User: I have a nanobody modelled against a PqqD family protein of the bacterial HPr-rel-A system, possibly just one domain of it. I want to learn which changes should improve it. Here are the two chains, each numbered straight through from its first residue.
Target: MIQIRKNIAISDTGFLFDPFTGESYSLNSTGLEILLMLKNGYSLEEISQKITEKYDIDSETFERYFQDFISTLRLYHLTENE
Starting nanobody: QVQLAESGGGLVQPGGSLRLSCSASGGDFGRYSLGWYRQAPGKQRELVASIDSAGSEDTNYADSVKGRFTISRDNVEKRVYLEMNNLKPEDTAVYYCNAEYAGMEYWGQGTQVTVSS

Predicted starting complex, target first:
Amino acid sequence: MIQIRKNIAISDTGFLFDPFTGESYSLNSTGLEILLMLKNGYSLEEISQKITEKYDIDSETFERYFQDFISTLRLYHLTENE
Amino acid sequence: QVQLAESGGGLVQPGGSLRLSCSASGGDFGRYSLGWYRQAPGKQRELVASIDSAGSEDTNYADSVKGRFTISRDNVEKRVYLEMNNLKPEDTAVYYCNAEYAGMEYWGQGTQVTVSS
Repeated sequence: MIQIRKNIAISDTGFLFDPFTGESYSLNSTGLEILLMLKNGYSLEEISQKITEKYDIDSETFERYFQDFISTLRLYHLTENE
Repeated sequence: QVQLAESGGGLVQPGGSLRLSCSASGGDFGRYSLGWYRQAPGKQRELVASIDSAGSEDTNYADSVKGRFTISRDNVEKRVYLEMNNLKPEDTAVYYCNAEYAGMEYWGQGTQVTVSS
């Protein structure tokens, strides 16, 4: 289960702020949609279905995109498993 | 982190030309989808042109600039360009470089383009 750190500030426009480091980040619209679904407890399967239906991409492309996105969040220490 | 820096803006007469350049540092440049956006006073920021990652480099243009503007990327020098020809007063705006990959996006600080006689 992938969880975003509870103390990360998330705006409706995709702006992220980490108060411990003072760093900020910008998500594009797809990244924000995925992040909000993760925060609301959606499974990877549910997220994959919603994203692949909304955007014209196959599930293999989505999974690579998603894993790269999660790897980036981990690199920035934005996830709880840090 | 990815950092973007635009240059090449300025004042030009209608019918003139400008070439905008954006340098990128950090990250894996070849993976990024790159674009130019613009924002005129009192208007929302709008897409002008985009170019996909190095694997495809498909381009897309706003209808208002098709045939006049050309986006390109230099994957060795890590730069993206916007060649603007036959400029019109309605092209006056701040132009922003944008890079996107895997849910993240990055913006430059913008460069002013003013088309006036």
How does the starting design sit?

Model: Everything here, structures and binding effects alike, is a computed prediction, and nothing has been measured. In the model, the nanobody binds mostly through CDR3. Its M104 reaches a greasy patch formed by the target's Y25 and L27, on strands, and F69, T72 and Y76, on helices. On either side of it, the backbones of G103 and E105 hydrogen-bond to the backbones of the target's N28 and S26. Y106 hydrogen-bonds to the target's Y76, and A102 touches D68 and F69. At the edge, Y101 and CDR1's R31 both meet the target's D68, R31 through a salt bridge. Q1, in the framework, touches Y25.

User: Start with G103 in CDR3. It has no side chain, and its backbone bonds to the target's N28 and Y65. What does G103A do to the starting design?

Model: G103A is expected to hurt binding, so the starting design remains the parent. A103 keeps the backbone pairing with the target's N28 and gains contact with F69, but the backbone hydrogen bond to Y65 is gone. Y101 also loses its hydrogen bond to D68. The added methyl may not fit well in this close backbone contact.

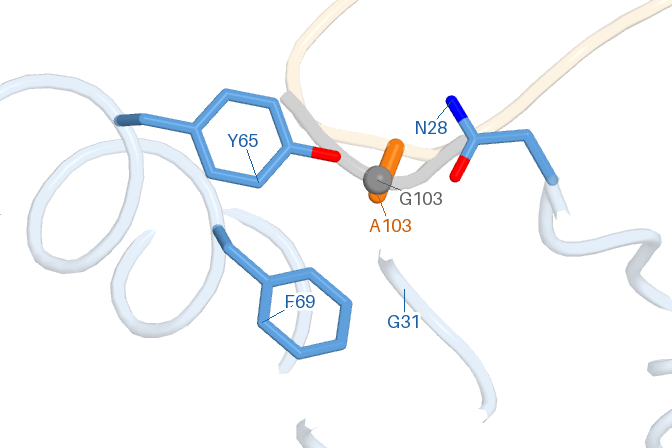
Close-up of G103A, with the old side chain in gray, the new one in orange and the target's N28, G31, Y65 and F69 in blue. Only one of the repeated predictions is pictured each time, with dashes for its possible hydrogen bonds; the text counts only contacts that most of the models share.

User: Next door is M104, the residue in the greasy patch. What about M104W on the same parent?

Model: M104W is strongly favored by the calculation, and it becomes the new parent. Methionine touches the target's Y25, L27, F69, T72 and Y76. Tryptophan keeps all five, adds L16, L73 and L78, and hydrogen-bonds through its side chain to the backbone of F69. A102 loses its contact with F69 in exchange. The likely reason is size: a large aromatic ring covers more of this hydrophobic surface.

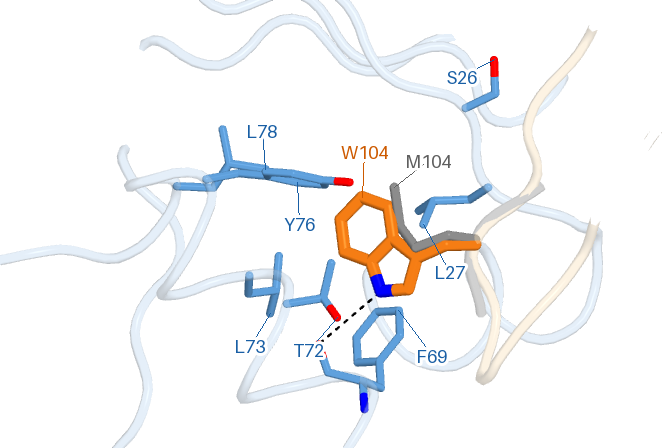
Close-up of M104W with the target's S26, L27, F69, T72, L73, Y76 and L78.

User: With W104 in place, consider E105. Its backbone pairs with the target's S26, and its side chain lies against S26, L27 and N28. What does E105Q do?

Model: Predicted binding is improved, and E105Q joins M104W in the parent. The backbone pairing and the contacts with all three target residues stay. What is new is that the glutamine side chain hydrogen-bonds to S26 and to the backbone of L27. A neutral amide probably suits this polar strand edge better than a negative charge does.

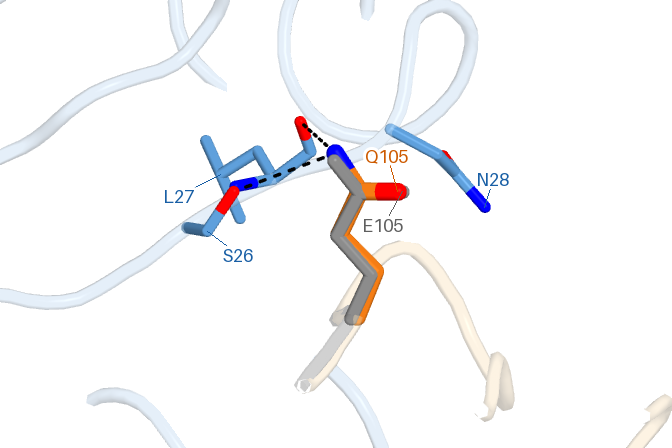
Close-up of E105Q with the target's S26, L27 and N28.

User: Since L27 is greasy, how about a greasy residue there? Try Q105L on the M104W/E105Q parent.

Model: Q105L is computed to be strongly unfavorable, so Q105 stays. Leucine still touches the target's S26, L27 and N28, and its backbone still pairs with S26, but both side-chain hydrogen bonds disappear. Y106 also loses its bond to Y76, while Q1 and E100 pick up contacts with L75 and N28. Leucine's side chain cannot hydrogen-bond, which probably explains much of the drop.

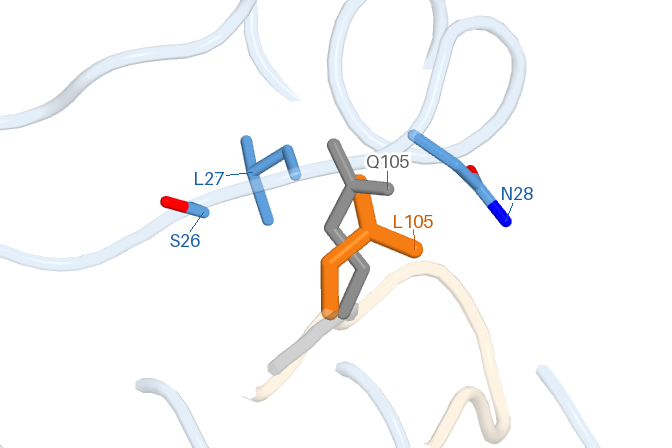
Close-up of Q105L with the target's S26, L27 and N28.

User: Now CDR2, where S53 has no lasting contact with the target. Does S53N change anything?

Model: S53N is predicted to be harmless, with binding about level with the parent, which is kept. Neither serine nor asparagine holds a steady contact with the target. A swap between two small polar residues away from the interface would be expected to matter little.

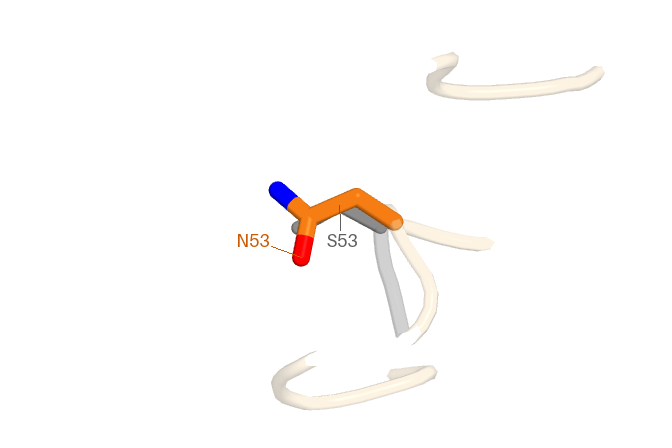
Close-up of S53N, where no target residue is close enough to be drawn.

User: Back to G103. In the current parent it has only the backbone pairing with the target's N28. Could a small polar side chain work, as in G103S?

Model: G103S is disfavored by the calculation, and glycine stays. On paper the serine looks busy: it keeps the backbone pairing, hydrogen-bonds to the target's N28, Y65 and the backbone of G31, and touches F69. Yet R31 loses its salt bridge with D68, and Q105 loses its bond to the backbone of L27. The new bonds evidently don't make up for the change in the model, perhaps because even a small side chain disturbs its neighbors here.

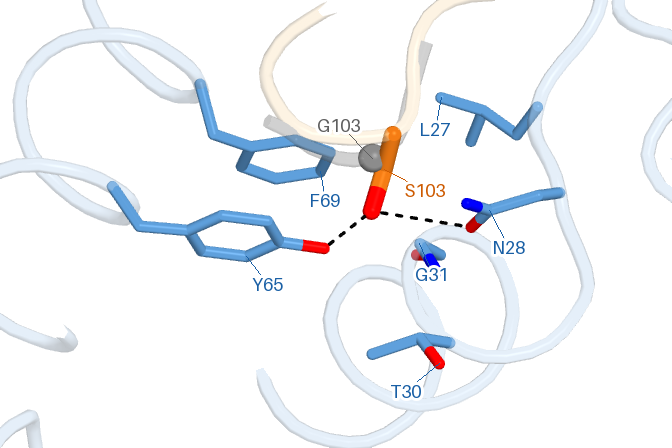
Close-up of G103S with the target's L27, N28, T30, G31, Y65 and F69.

User: And a charged side chain at the same place, G103D, on that same parent?

Model: G103D is expected to hurt, so the parent is unchanged. The aspartate hydrogen-bonds to the target's N28 and makes contact with N28, T30, G31 and F69, while the backbone pairing survives. Q105 again loses its bond to the backbone of L27. As with serine, more contacts at 103 come with a worse prediction, and the added bulk is a plausible cause.

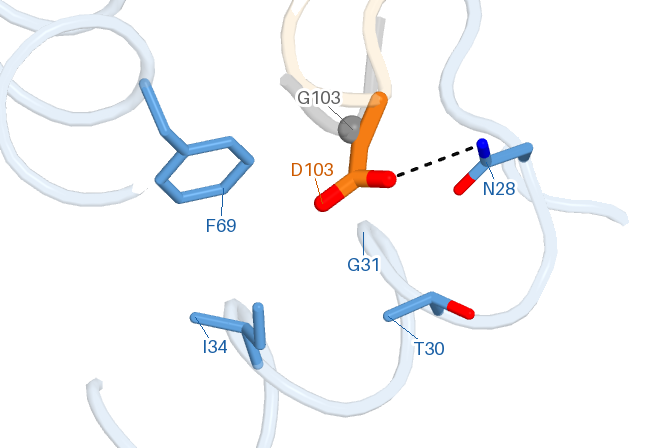
Close-up of G103D with the target's N28, T30, G31, I34 and F69.

User: G103A was tested before W104 and Q105 were present. What does it do on the current parent?

Model: Predicted binding is strongly reduced, a larger drop than on the starting design, and G103 is retained. A103 again keeps the backbone pairing with the target's N28 and touches F69, and A102's backbone gains a bond to N28. Against that, E100 loses its hydrogen bond to N28, R31 its salt bridge with D68, and Y101 its contact with D68. The contacts don't show why the smallest possible side chain costs more than serine or aspartate.

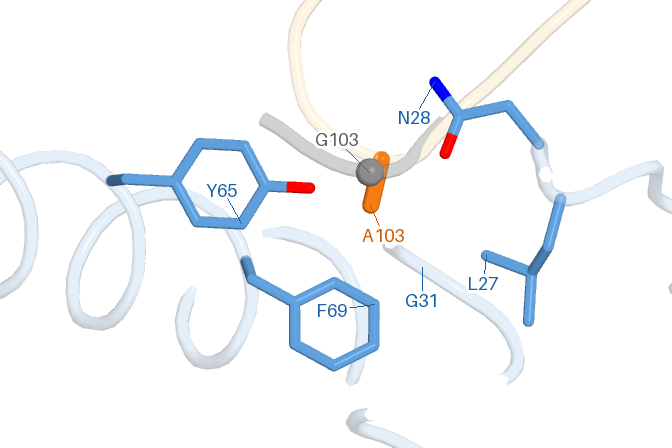
Close-up of G103A in the later parent, with the target's L27, N28, G31, Y65 and F69.

User: Let's test the salt bridge itself. R31, in CDR1, pairs with the target's D68. What happens with R31H?

Model: Predicted binding is essentially unchanged, and the parent keeps R31. Histidine makes no steady contact with the target, so the salt bridge is gone, while Q1 gains a touch on L75. The charge pair seems to contribute little in the model, perhaps because it sits at the edge of the interface.

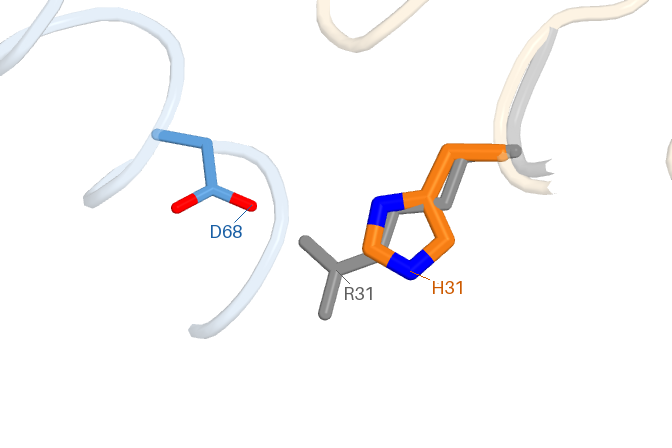
Close-up of R31H with the target's D68.

User: A102 sits beside W104 and touches the target's Y65 and D68. Would a larger greasy residue, A102I, fill more space?

Model: A102I is predicted to be very harmful, so alanine stays. Isoleucine does reach further, adding F69 to Y65 and D68. But W104 loses its hydrogen bond to the backbone of F69, and both R31 and Y101 lose contacts with D68. The bulkier side chain probably crowds the tryptophan's surroundings.

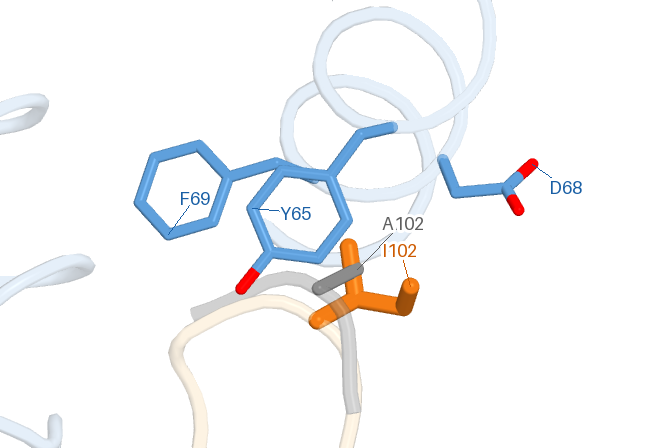
Close-up of A102I with the target's Y65, D68 and F69.

User: Y101 both touches the target's D68 and hydrogen-bonds to it. What if the ring goes but a polar group stays, as in Y101Q?

Model: Y101Q comes out about even with the parent, which carries on unaltered. Glutamine keeps the hydrogen bond to D68 and gives up the wider contact. The ring's touch on D68 therefore appears to add little to predicted binding.

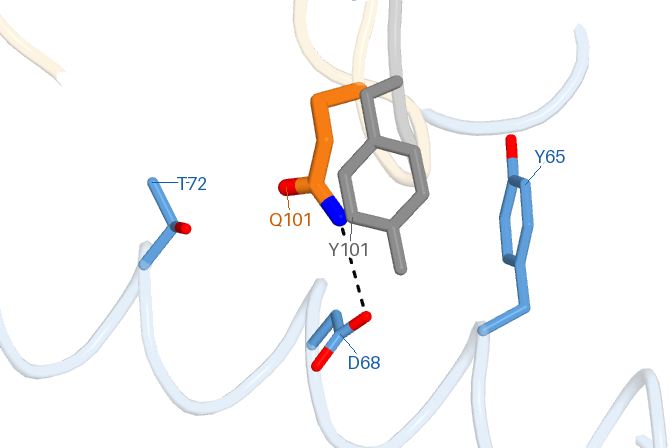
Close-up of Y101Q with the target's Y65, D68 and T72.

User: What about putting the methionine back at 104, now that Q105 is there? That would be W104M.

Model: W104M is computed to be unfavorable, so W104 remains. Methionine still touches the target's Y25, L27, F69, T72 and Y76, but contact with L16, L73 and L78 is lost, along with the bond to the backbone of F69. Q105 also loses its hydrogen bond to S26, while Q1 gains contact with Y25. This fits the earlier inference that the smaller side chain covers less of the greasy patch.

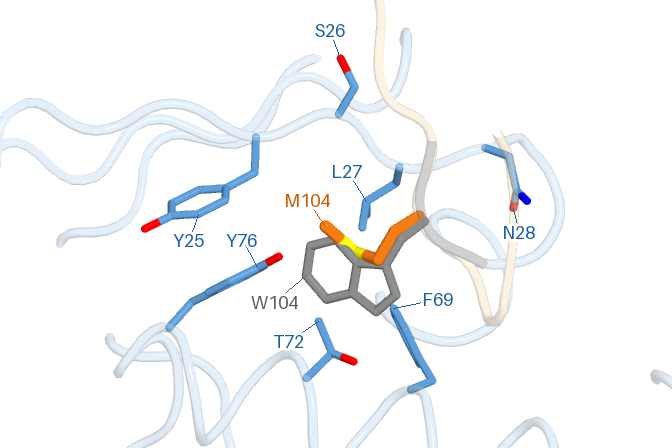
Close-up of W104M with the target's Y25, S26, L27, N28, F69, T72 and Y76.

User: Return to Y101 and cut it right down. Does Y101S matter?

Model: Y101S is predicted to be harmless, neither better nor worse than the parent, so Y101 stays. Serine makes no steady contact with the target, so both the touch and the hydrogen bond to D68 are gone. Q1 gains contact with Y25. The hydrogen bond at 101, like the ring, seems dispensable in the model.

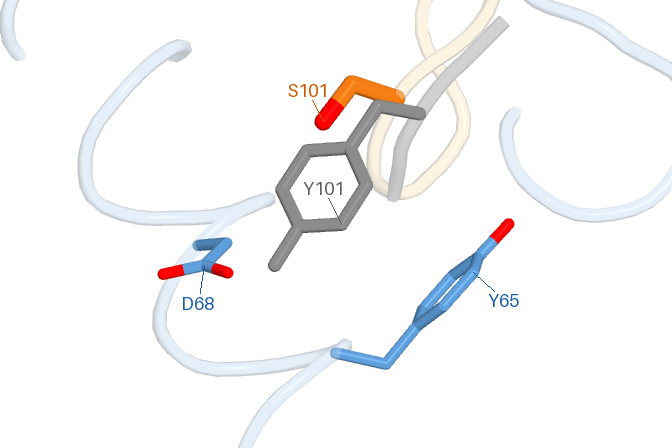
Close-up of Y101S with the target's Y65 and D68.

User: One step back is E100, whose hydrogen bond goes to the target's N28. What if E100A removes it?

Model: E100A is expected to hurt, and E100 is kept. Alanine has only a marginal contact with N28 and no side-chain group to hydrogen-bond with. The loss of that bond is the simplest explanation for the drop.

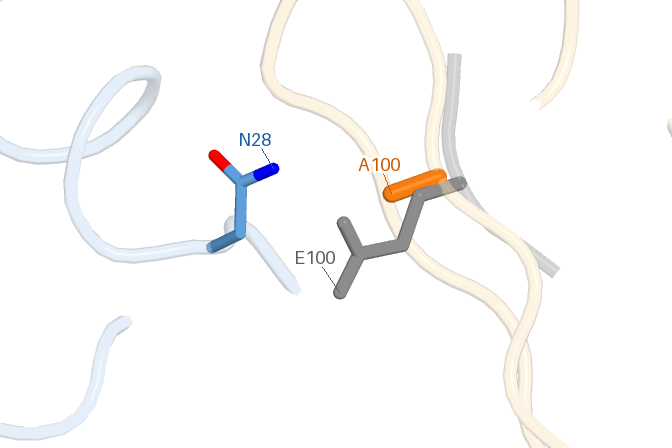
Close-up of E100A with the target's N28.

User: Position 101 has now been tried with two polar residues. How does a greasy one, Y101I, compare with the parent?

Model: Y101I leaves predicted binding unchanged, and the parent stands. Isoleucine has no steady contact with the target, so both links to D68 are lost, though E100 gains some contact with N28. The side chain at 101 again seems to have little influence.

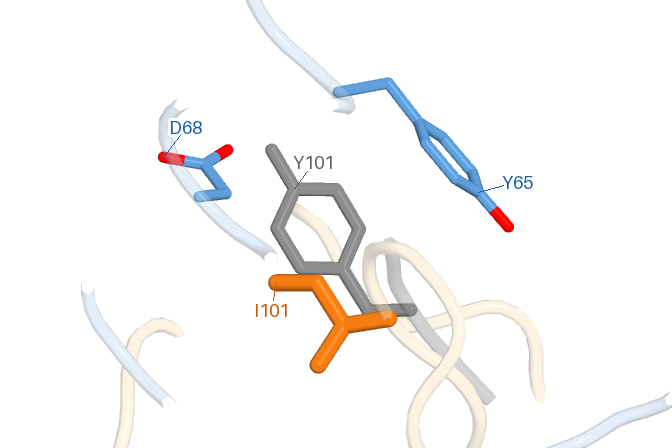
Close-up of Y101I with the target's Y65 and D68.

User: And R31K, which keeps the positive charge opposite the target's D68?

Model: R31K is also about neutral in the calculation, so the parent keeps its arginine. Despite its charge, the lysine forms no steady contact with D68 in the model. As with histidine, losing the salt bridge has no clear predicted cost.

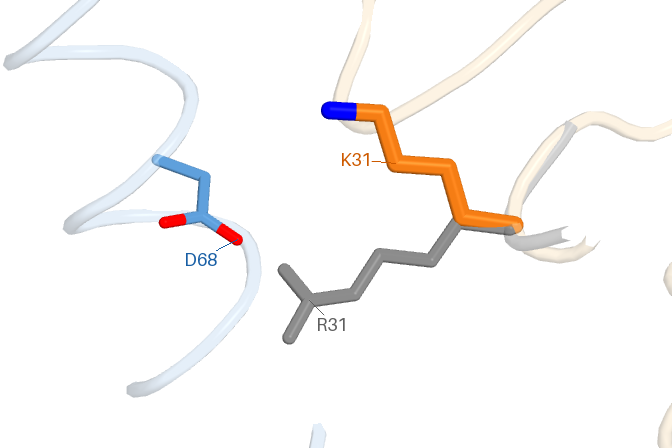
Close-up of R31K with the target's D68.

User: What does a branched greasy side chain do at 103, beside the target's F69? Take G103V.

Model: G103V is strongly disfavored by the calculation, and glycine holds its place. Valine touches the target's L27, N28, G31 and F69 and keeps the backbone pairing with N28, while A102's backbone gains a bond to N28. R31 and Y101 lose all their links to D68, though changes at those two positions are predicted to cost little. Bulk at 103 itself is the likelier problem.

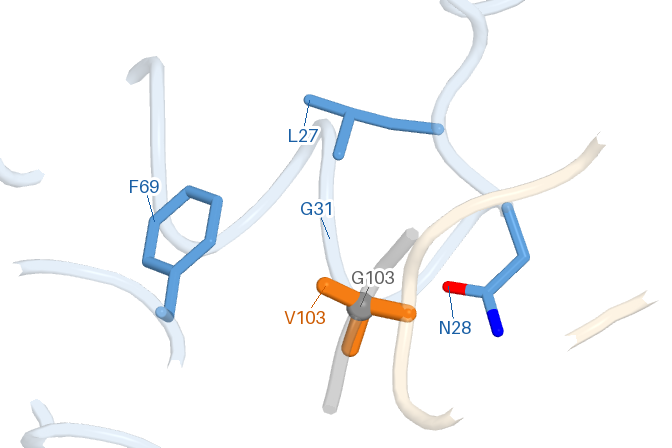
Close-up of G103V with the target's L27, N28, G31 and F69.

User: Then A102V, which is a little smaller than isoleucine. Does that fit beside W104?

Model: A102V is expected to hurt badly, so A102 stays. Valine touches the target's Y65, D68 and F69, just as isoleucine does, and again W104 loses its hydrogen bond to the backbone of F69. Crowding next to the tryptophan remains the likely reason.

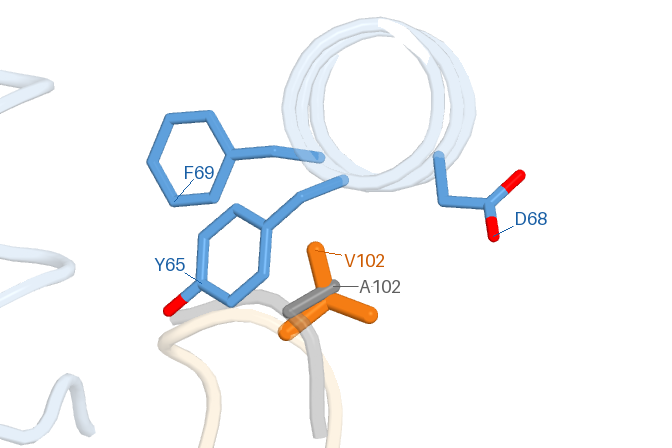
Close-up of A102V with the target's Y65, D68 and F69.

User: So which design stands at the end?

Model: The best is the starting nanobody with M104W/E105Q, and its predicted binding is far better than the start's.
Final nanobody: QVQLAESGGGLVQPGGSLRLSCSASGGDFGRYSLGWYRQAPGKQRELVASIDSAGSEDTNYADSVKGRFTISRDNVEKRVYLEMNNLKPEDTAVYYCNAEYAGWQYWGQGTQVTVSS

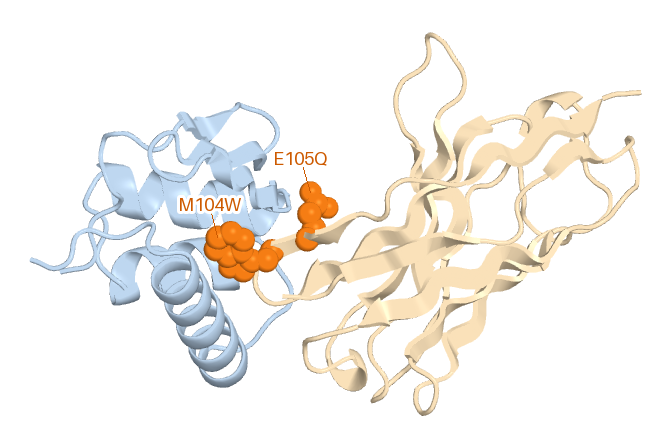
The whole final complex, with the target in pale blue, the nanobody in pale orange and the side chains that differ from the start, W104 and Q105, as orange spheres.

User: What does this target want from a binder, then?

Model: The predictions favor a CDR3 that fills the greasy patch and pairs neatly with the strand beside it. At 104, they favor a large aromatic: tryptophan beats methionine in both directions, over the target's L16, Y25, L27, F69, T72, L73, Y76 and L78. At 105, they favor a neutral side chain that can hydrogen-bond to S26 and the backbone of L27. Glutamate is predicted to be weaker there, and leucine much weaker than glutamine.

The residues around these two need restraint. Position 103 is best left as glycine, since alanine, serine, aspartate and valine are all predicted to hurt, even when they add contacts. Position 102 is best kept small, because valine and isoleucine both reach F69 and both score as strongly harmful. At 100, glutamate's hydrogen bond to N28 looks worth keeping, though only alanine has been tried against it.

The contacts with D68 appear less important. Histidine or lysine at 31, and glutamine, serine or isoleucine at 101, all leave predicted binding about the same, so these positions have room to vary. S53N is neutral too, away from the interface. The broader lesson is that a new contact isn't a gain in itself: at 102 and 103, side chains that touch more of the target are still predicted to bind less well.